# Shaping a nanobody against an antitoxin domain

A phenylalanine on one of the target's helices marked the site, with methionines and aspartates for company. The target was an Antitoxin Xre/MbcA/ParS-like toxin-binding domain-containing protein from Azospirillaceae, and the binder was a nanobody. All structures and outcomes here were predicted by computer, and none was tested experimentally.

Target sequence: MLDFNAMLDSDAAFDRAVEVLGTVERAMDWMQCKDSALGARPRDLVNTGDGLAQVLHCLRRIELDQRV

Starting nanobody: QVQLVESGGGLVQAGDSLRLSCAASGRTSIIYAMAWFRQAPGKEREFVAAISMVFDNTYYADSVRGRFTISKDNAKNTVNLRMNSLKSEDTAIYYCAAALRPRGRLGGLPGGYDYWGQGTQVTVSS

Predicted starting complex, target first:
Amino acid sequence: MLDFNAMLDSDAAFDRAVEVLGTVERAMDWMQCKDSALGARPRDLVNTGDGLAQVLHCLRRIELDQRV
Amino acid sequence: QVQLVESGGGLVQAGDSLRLSCAASGRTSIIYAMAWFRQAPGKEREFVAAISMVFDNTYYADSVRGRFTISKDNAKNTVNLRMNSLKSEDTAIYYCAAALRPRGRLGGLPGGYDYWGQGTQVTVSS
Repeated sequence: MLDFNAMLDSDAAFDRAVEVLGTVERAMDWMQCKDSALGARPRDLVNTGDGLAQVLHCLRRIELDQRV
Repeated sequence: QVQLVESGGGLVQAGDSLRLSCAASGRTSIIYAMAWFRQAPGKEREFVAAISMVFDNTYYADSVRGRFTISKDNAKNTVNLRMNSLKSEDTAIYYCAAALRPRGRLGGLPGGYDYWGQGTQVTVSS
């Protein structure tokens, strides 16, 4: 049975990254490069226990900084 | 845009293995996921396997789970389908597809994909 009935947390984090960073390409790059605030690549954190919350929090901080 | 080209199809015997490849070109940096679908004569195109290009999550149809493996090669912008323990019911045209965003439950349906290859024939004789 395919399990496409629910959005994965990683999919939702990606959509959030697109919203915050403005483009799919920027979201792709951000997910795959080590972020200094996170100390890891976001893609490596989103499927971990506390890592998803860290990624979403980081995106929220970026969003707030953009609204100076 | 994005272009997809499948390769690796052919005629094999039941129990054999085969490896399909899908090479992506054009604006490949925006591909979120790639998938394989297949279509047997007289049947609708059905989902086989998919992989997230960002998170490496993999998805398989129940009929192929444990026998087929989807993988990616980021250096070559390719996605591979290694098919083991092939059966006559695996005979079909295999299509590569790409999605530019997460599709949720549509990821198992052809309508969830934005770009398609031309297809490659796989024939499994008994």

Numbering runs sequentially along each chain, not by an antibody scheme. Every replacement was made in the binder, and each trial was built on and compared with the best design so far, called the reference.

## Trial 1: F55S and N57Y

In CDR2, F55 nestled among target S10, F14, M31, R43 and V46, while N57 touched target L8 and hydrogen-bonded to S10. The binder with F55S and N57Y was predicted to underperform the reference by far. No dependable binding geometry emerged. Losing a large hydrophobic ring and crowding a polar position were both plausible causes.

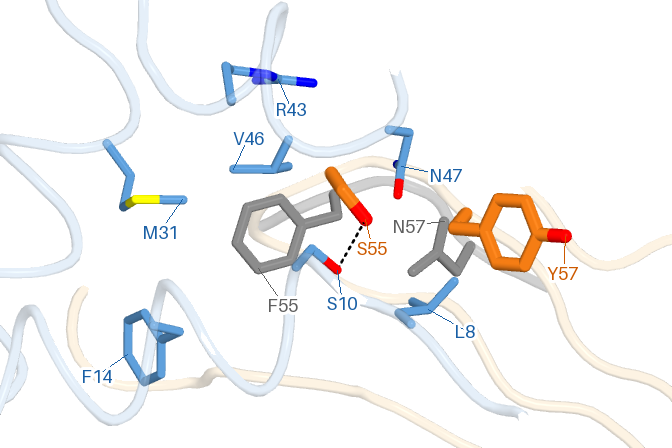
F55S and N57Y near target L8, S10, F14, M31 and R43, with old side chains gray, new ones orange and target residues blue. The close-ups each come from a single predicted structure, whose polar contacts are dashed; a bond that most other predictions lack is treated as absent in the text.

## Trial 2: F55D

This replacement changed only F55, the ring against target F14, M31 and V46. Given F55D, the model expected greatly diminished binding. The binder again could not be placed reliably. Target R43 offered a possible charge partner, but the pocket was largely nonpolar and probably could not repay the cost of stripping water from a carboxylate.

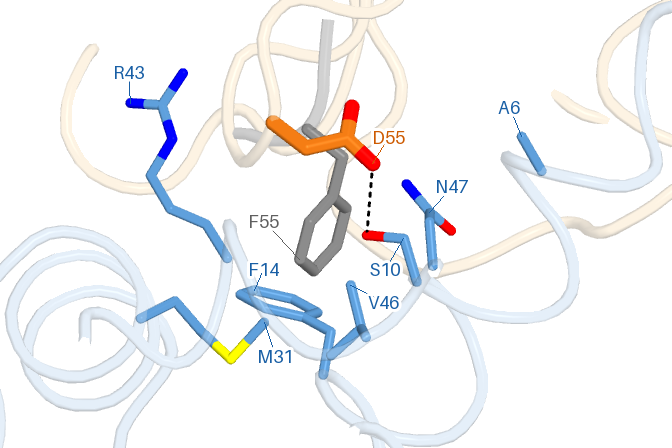
F55D amid target S10, F14, M31, R43 and V46.

## Trial 3: P102V

P102 in CDR3 rested on target D11, F14 and D15. Scoring P102V suggested poorer binding to the target. Valine still reached both aspartates but missed F14. Binder Y59 gained a hydrogen bond to target D11, while binder F47 and Y59 left target F4 and binder Y32 left target M28. Proline restricts the backbone as valine cannot, so both loop shape and local fit may have suffered.

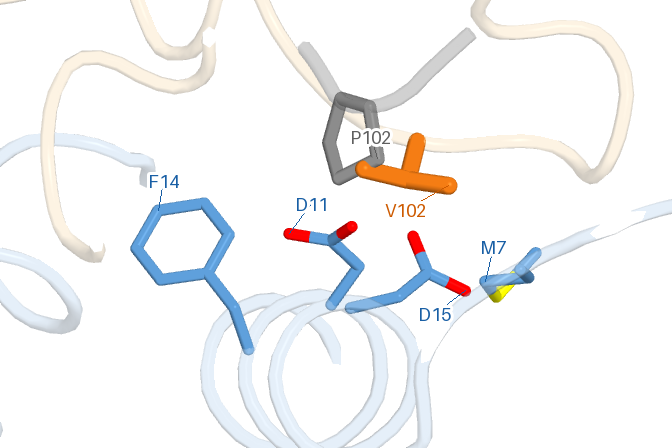
P102V beside target D11, F14 and D15.

## Trial 4: S29A and P102N

S29 in CDR1 grazed target E25 and M28, and P102 lay across target D11, F14 and D15. With S29A and P102N, the binder was predicted to fall far short of the reference. Its position on the target became uncertain. The proline had more contact to lose and was the likelier cause, although the pair could not be separated.

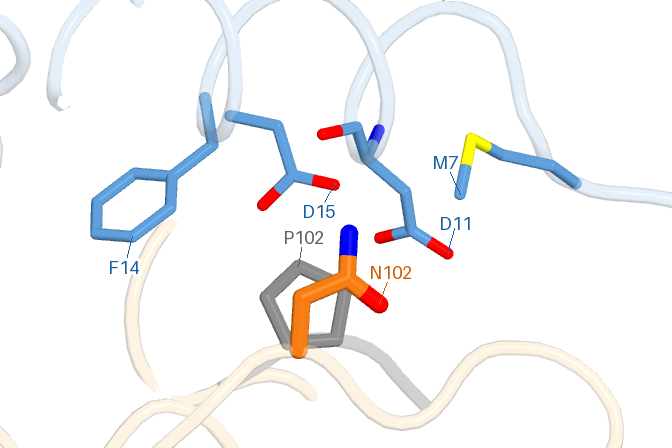
P102N, laid onto the earlier design's pose, near target D11, F14 and D15.

## Trial 5: G108L

G108 in CDR3 only brushed target L2 and F4. Given G108L, the model expected improved binding, and this design became the reference. Leucine settled against target F4, probably covering hydrophobic surface that glycine had no side chain to reach.

The surroundings shifted too. Binder R65 formed a salt bridge with target D3, binder N57 hydrogen-bonded to target N47, and binder Y59 moved from target L8 to M7. Framework F47 gave up target L2 and F4.

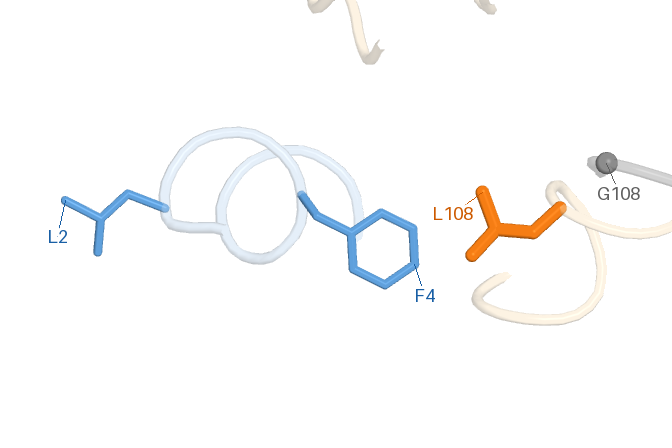
G108L next to target L2 and F4.

## Trial 6: Y32F and L108R

Y32 in CDR1 hydrogen-bonded to target D11 and pressed against D11, F14 and M28, while L108 covered target F4. Scoring Y32F with L108R suggested much poorer binding. Lacking the hydroxyl, F32 kept only target F14. R108 stayed on target F4 and added a salt bridge to D3, but binder N57 lost its hydrogen bonds to target S10 and N47. The new charge pair evidently did not offset the losses, though neither replacement could be blamed alone.

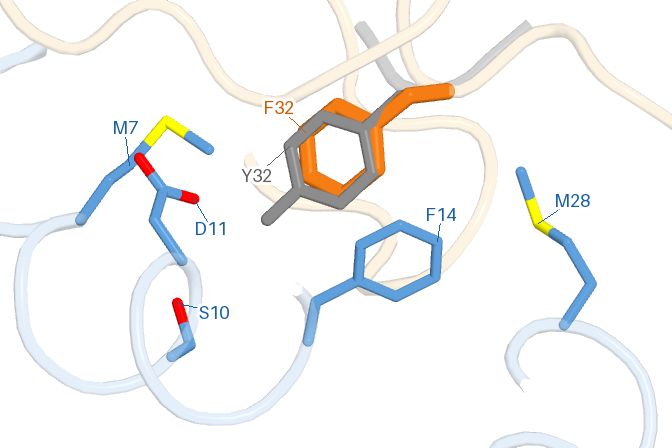
Y32F near target D11, F14 and M28.

## Trial 7: A99D

A99 in CDR3 had no lasting contact with the target. The binder with A99D was predicted to bind far less well than the reference. Aspartate made no steady contact either, yet the salt bridge from binder R65 to target D3 disappeared, as did the backbone hydrogen bond from binder G104 to target D11. The effect seemed indirect, perhaps because a charge near the base of CDR3 disturbed the loop.

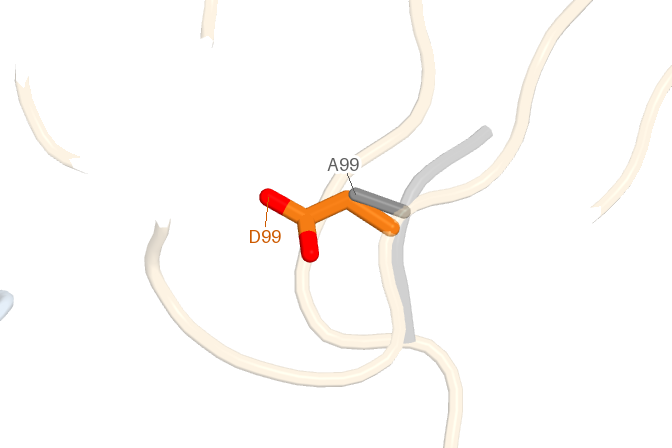
A99D, with no target residue close enough to be drawn.

## Trial 8: P102S

P102 still sat against target D11, F14 and D15. Given P102S, the model expected sharply diminished binding. It found no trustworthy arrangement for the complex. Serine supplies neither the nonpolar ring nor the backbone restraint of proline, and either loss could have mattered.

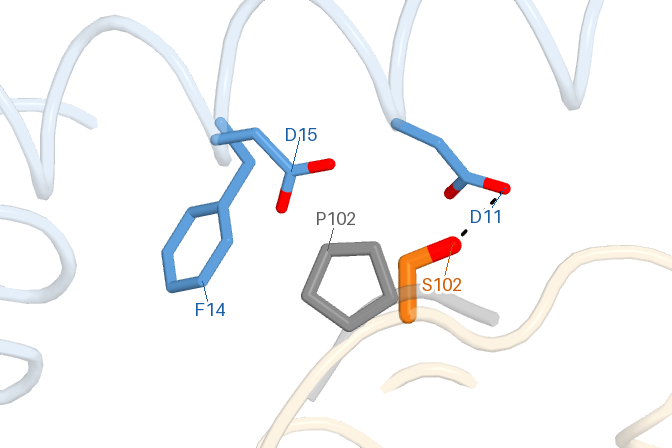
P102S beside target D11, F14 and D15.

## Trial 9: S52N

S52 in CDR2 made no consistent contact with the target. Scoring S52N suggested essentially unchanged binding, so the reference stayed. Asparagine just reached target D11, and binder I30 gained contact with target V24. Binder N57, Y59 and R65 lost their links to target S10, F4 and D3, respectively. The contacts did not explain why this came out even.

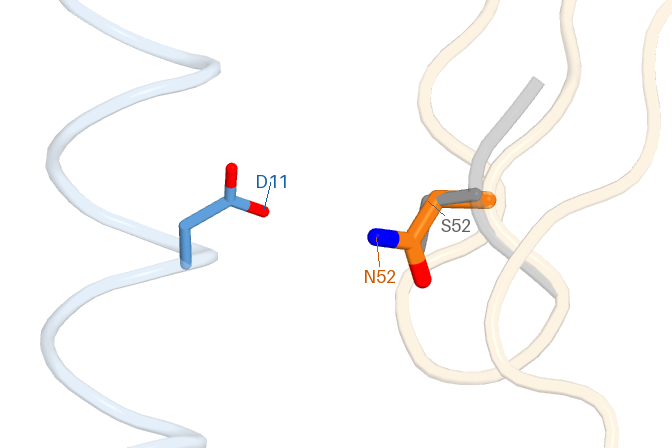
S52N near target D11.

## Trial 10: F55D

F55D was now tried in the design carrying L108, where F55 still filled the pocket of target S10, F14, M31, R43 and V46. This binder was predicted to underperform the reference by a wide margin. As in trial 2, it had no reliable placement. Added packing on target F4 apparently could not make up for a charge in place of this ring.

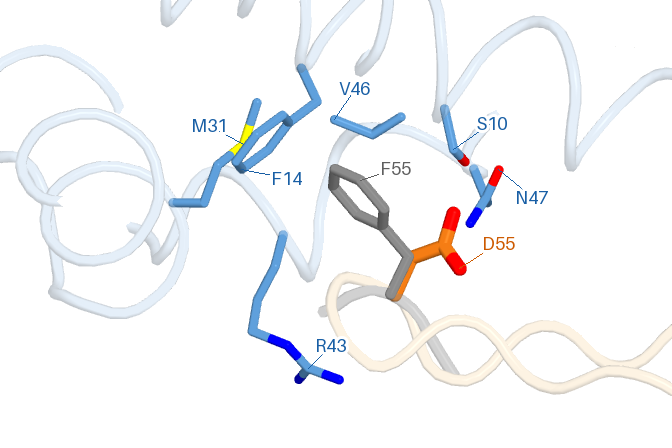
F55D, laid onto the earlier design's pose, among target F14, M31, R43 and V46.

## Trial 11: S29G and D56N

S29 lightly touched target M28, and D56 in CDR2 formed a salt bridge with target R43. Given S29G and D56N, the model expected diminished binding. Glycine kept the faint contact with M28, whereas the neutral asparagine only skimmed R43. The broken charge pair was the likelier cause, but a more flexible CDR1 could have contributed.

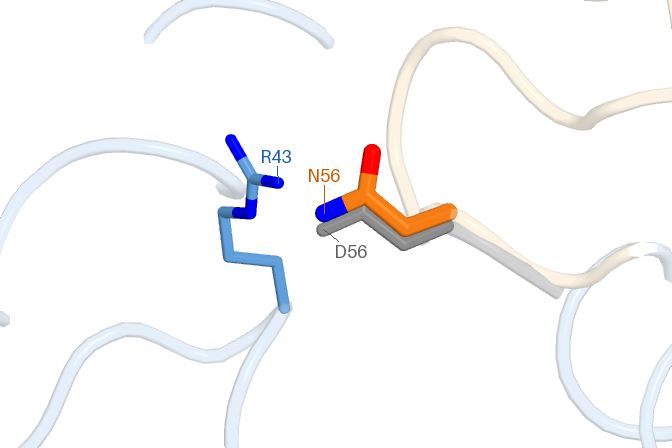
D56N facing target R43.

## Trial 12: D56Q

Here D56, the partner of target R43, was replaced alone. Scoring D56Q suggested poorer binding to the target. Glutamine made only a glancing contact with R43. An unfavorable closeness between binder K72 and the same arginine also vanished, without rescuing the design. Together with trial 11, this implied that the position needed a negative charge and that an amide was not enough.

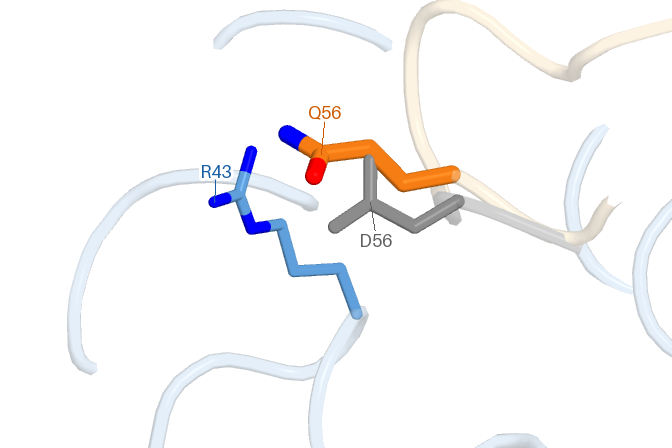
D56Q facing target R43.

## Trial 13: A33R and S52N

Neither A33 in CDR1 nor S52 in CDR2 touched the target steadily. The binder with A33R and S52N was predicted to outbind the reference, and both replacements were carried forward. R33 formed a salt bridge with target D11, and N52 brushed target S10 and D11. Binder Y32 and N57 gained hydrogen bonds to the target backbone at S10 and A6, respectively, while N57 released target N47.

Because S52N alone had been neutral on the same reference, the arginine probably drove the gain by meeting an acidic patch, though it may have needed the asparagine beside it.

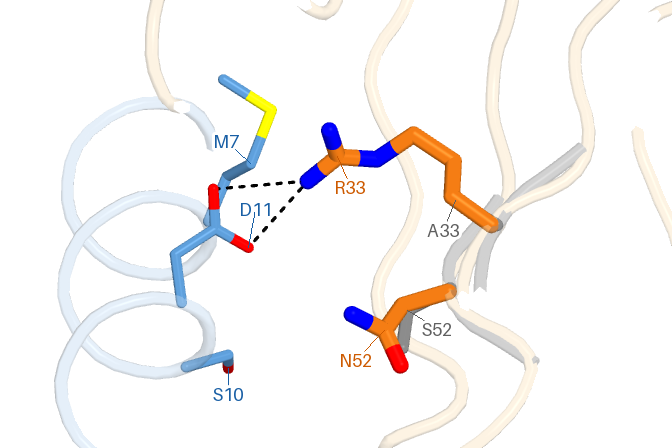
A33R and S52N near target M7, S10 and D11.

## Trial 14: P102S

P102S was tried again with R33 and N52 present, the proline still lying on target D11, F14 and D15. Given this replacement, the model expected diminished binding, a smaller drop than in trial 8. Serine hydrogen-bonded to both aspartates but lost F14. Hydrogen bonds from binder Y32, N57 and G104 to target S10, A6 and D11 also went. New polar contacts seemed a poor trade for proline's packing and rigidity.

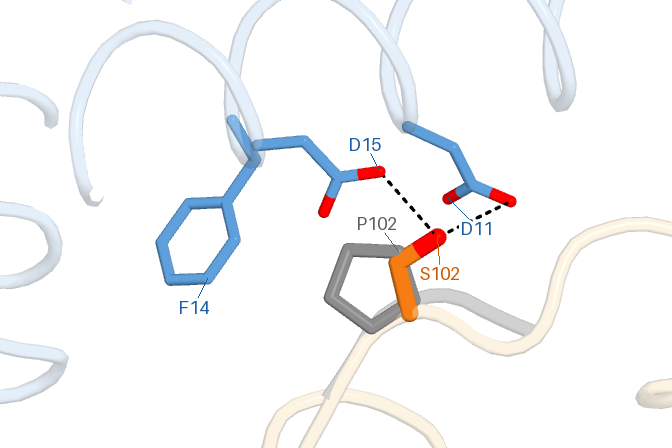
P102S alongside target D11, F14 and D15.

## Trial 15: I30T

I30 in CDR1 leaned on target E25 in this reference. Scoring I30T suggested about the same binding, and isoleucine was kept. Threonine held the same contact, which implied that a large hydrophobic side chain was unnecessary next to this glutamate.

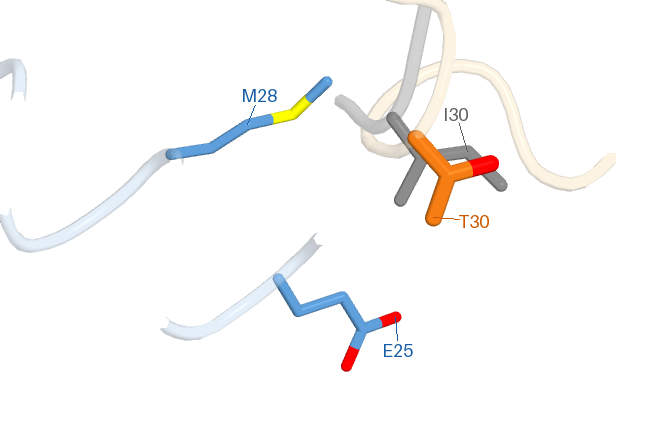
I30T near target E25 and M28.

## Trial 16: R103Y

R103 in CDR3 had only a slight contact with target D11. The binder with R103Y was predicted to underperform the reference. Tyrosine found no steady partner. Binder R101 gained a salt bridge to target D15 and contact with V18, but binder R33 lost its bridge to target D11, and binder Y32 and N57 lost their bonds to the target backbone. R103 may have helped through its charge near an acidic surface, or by supporting the loop's shape.

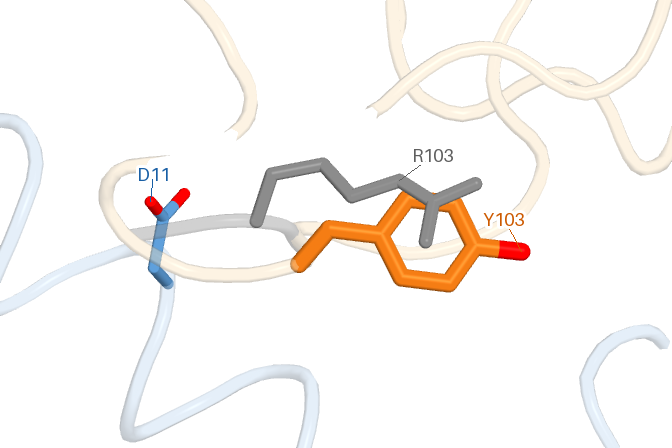
R103Y near target D11.

## Trial 17: I30V

This replacement shortened I30, which rested against target E25. Given I30V, the model expected essentially unaltered binding, and the reference was retained. Valine preserved the contact, as threonine had, so isoleucine's extra carbon appeared to add little.

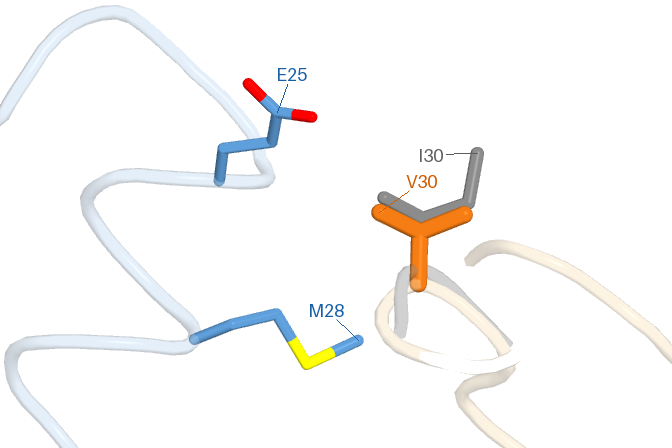
I30V near target E25 and M28.

## Trial 18: P102D and R103D

P102 lay on target D11, F14 and D15, and R103 grazed target D11. Scoring P102D with R103D suggested far poorer binding. D102 had no lasting contact, and D103 only just reached target D15. Binder F47 regained target F4, but binder Y32 left target M28, and both Y32 and N57 lost their bonds to the target backbone. Repulsion from the target's aspartates probably compounded the loss of proline, though each replacement's share was unknown.

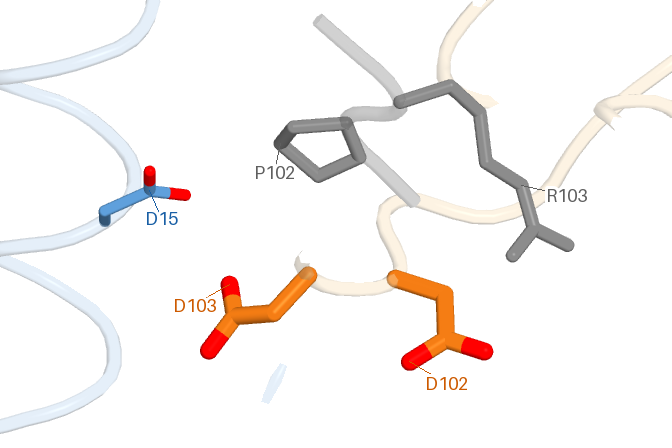
P102D and R103D near target D15, with the old binder laid onto the new pose.

## Trial 19: Y59N

Y59 in CDR2 lay against target D3 and F4. The binder with Y59N was predicted to outbind the reference and took its place. Asparagine hydrogen-bonded to the backbone of target D3 and touched M7, which binder L108 now reached too. Binder Y32 lost some packing on target D11, and binder N57 lost its bond to target A6. The smaller side chain may have let this helix sit closer while satisfying a backbone polar group.

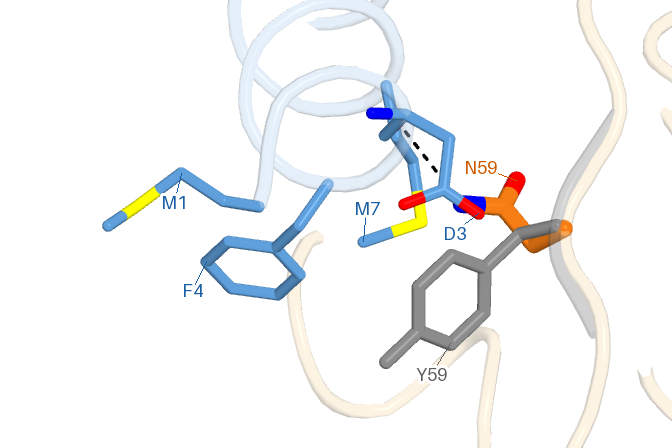
Y59N near target D3, F4 and M7.

## What the target wanted from a binder

The best design came from trial 19. It carried A33R, S52N, Y59N and G108L, had a confidently modelled interface, and was predicted to bind far better than the starting nanobody.

Final nanobody: QVQLVESGGGLVQAGDSLRLSCAASGRTSIIYRMAWFRQAPGKEREFVAAINMVFDNTNYADSVRGRFTISKDNAKNTVNLRMNSLKSEDTAIYYCAAALRPRGRLGLLPGGYDYWGQGTQVTVSS

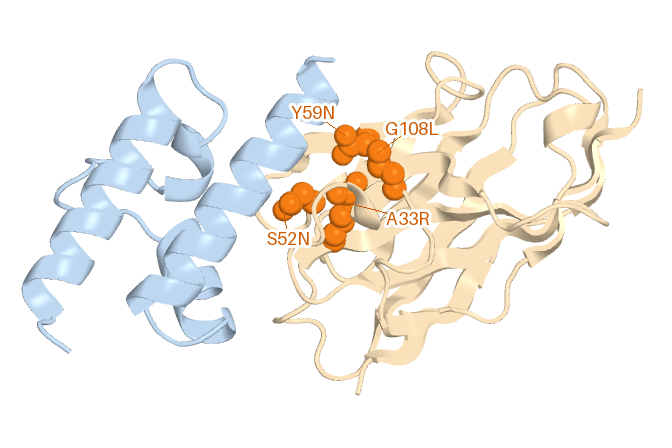
The final complex, with the target pale blue, the binder pale orange and side chains that differ from the start as orange spheres.

The predictions favored a nonpolar core around target F14, with a phenylalanine at binder position 55 reaching target M31 and V46, and a proline at 102. Binder Y32 completed this core and hydrogen-bonded to target D11, although it was never replaced alone. At target F4 and M7, the predictions favored leucine at binder position 108 and a small polar asparagine at 59.

Around these patches, they favored aspartate at binder position 56 opposite target R43, and arginines at 33 and 103 near the acidic helix. In the final model R33 rested on target M7 without its earlier salt bridge, so its value may not have been charge alone. Position 30 accepted isoleucine, valine or threonine, and position 52 serine or asparagine.

The changes to avoid, by these predictions, were small polar or acidic residues at binder position 55, a neutral amide at 56, loss of the proline at 102, and aspartates in CDR3 at 99 or at 102 and 103 together.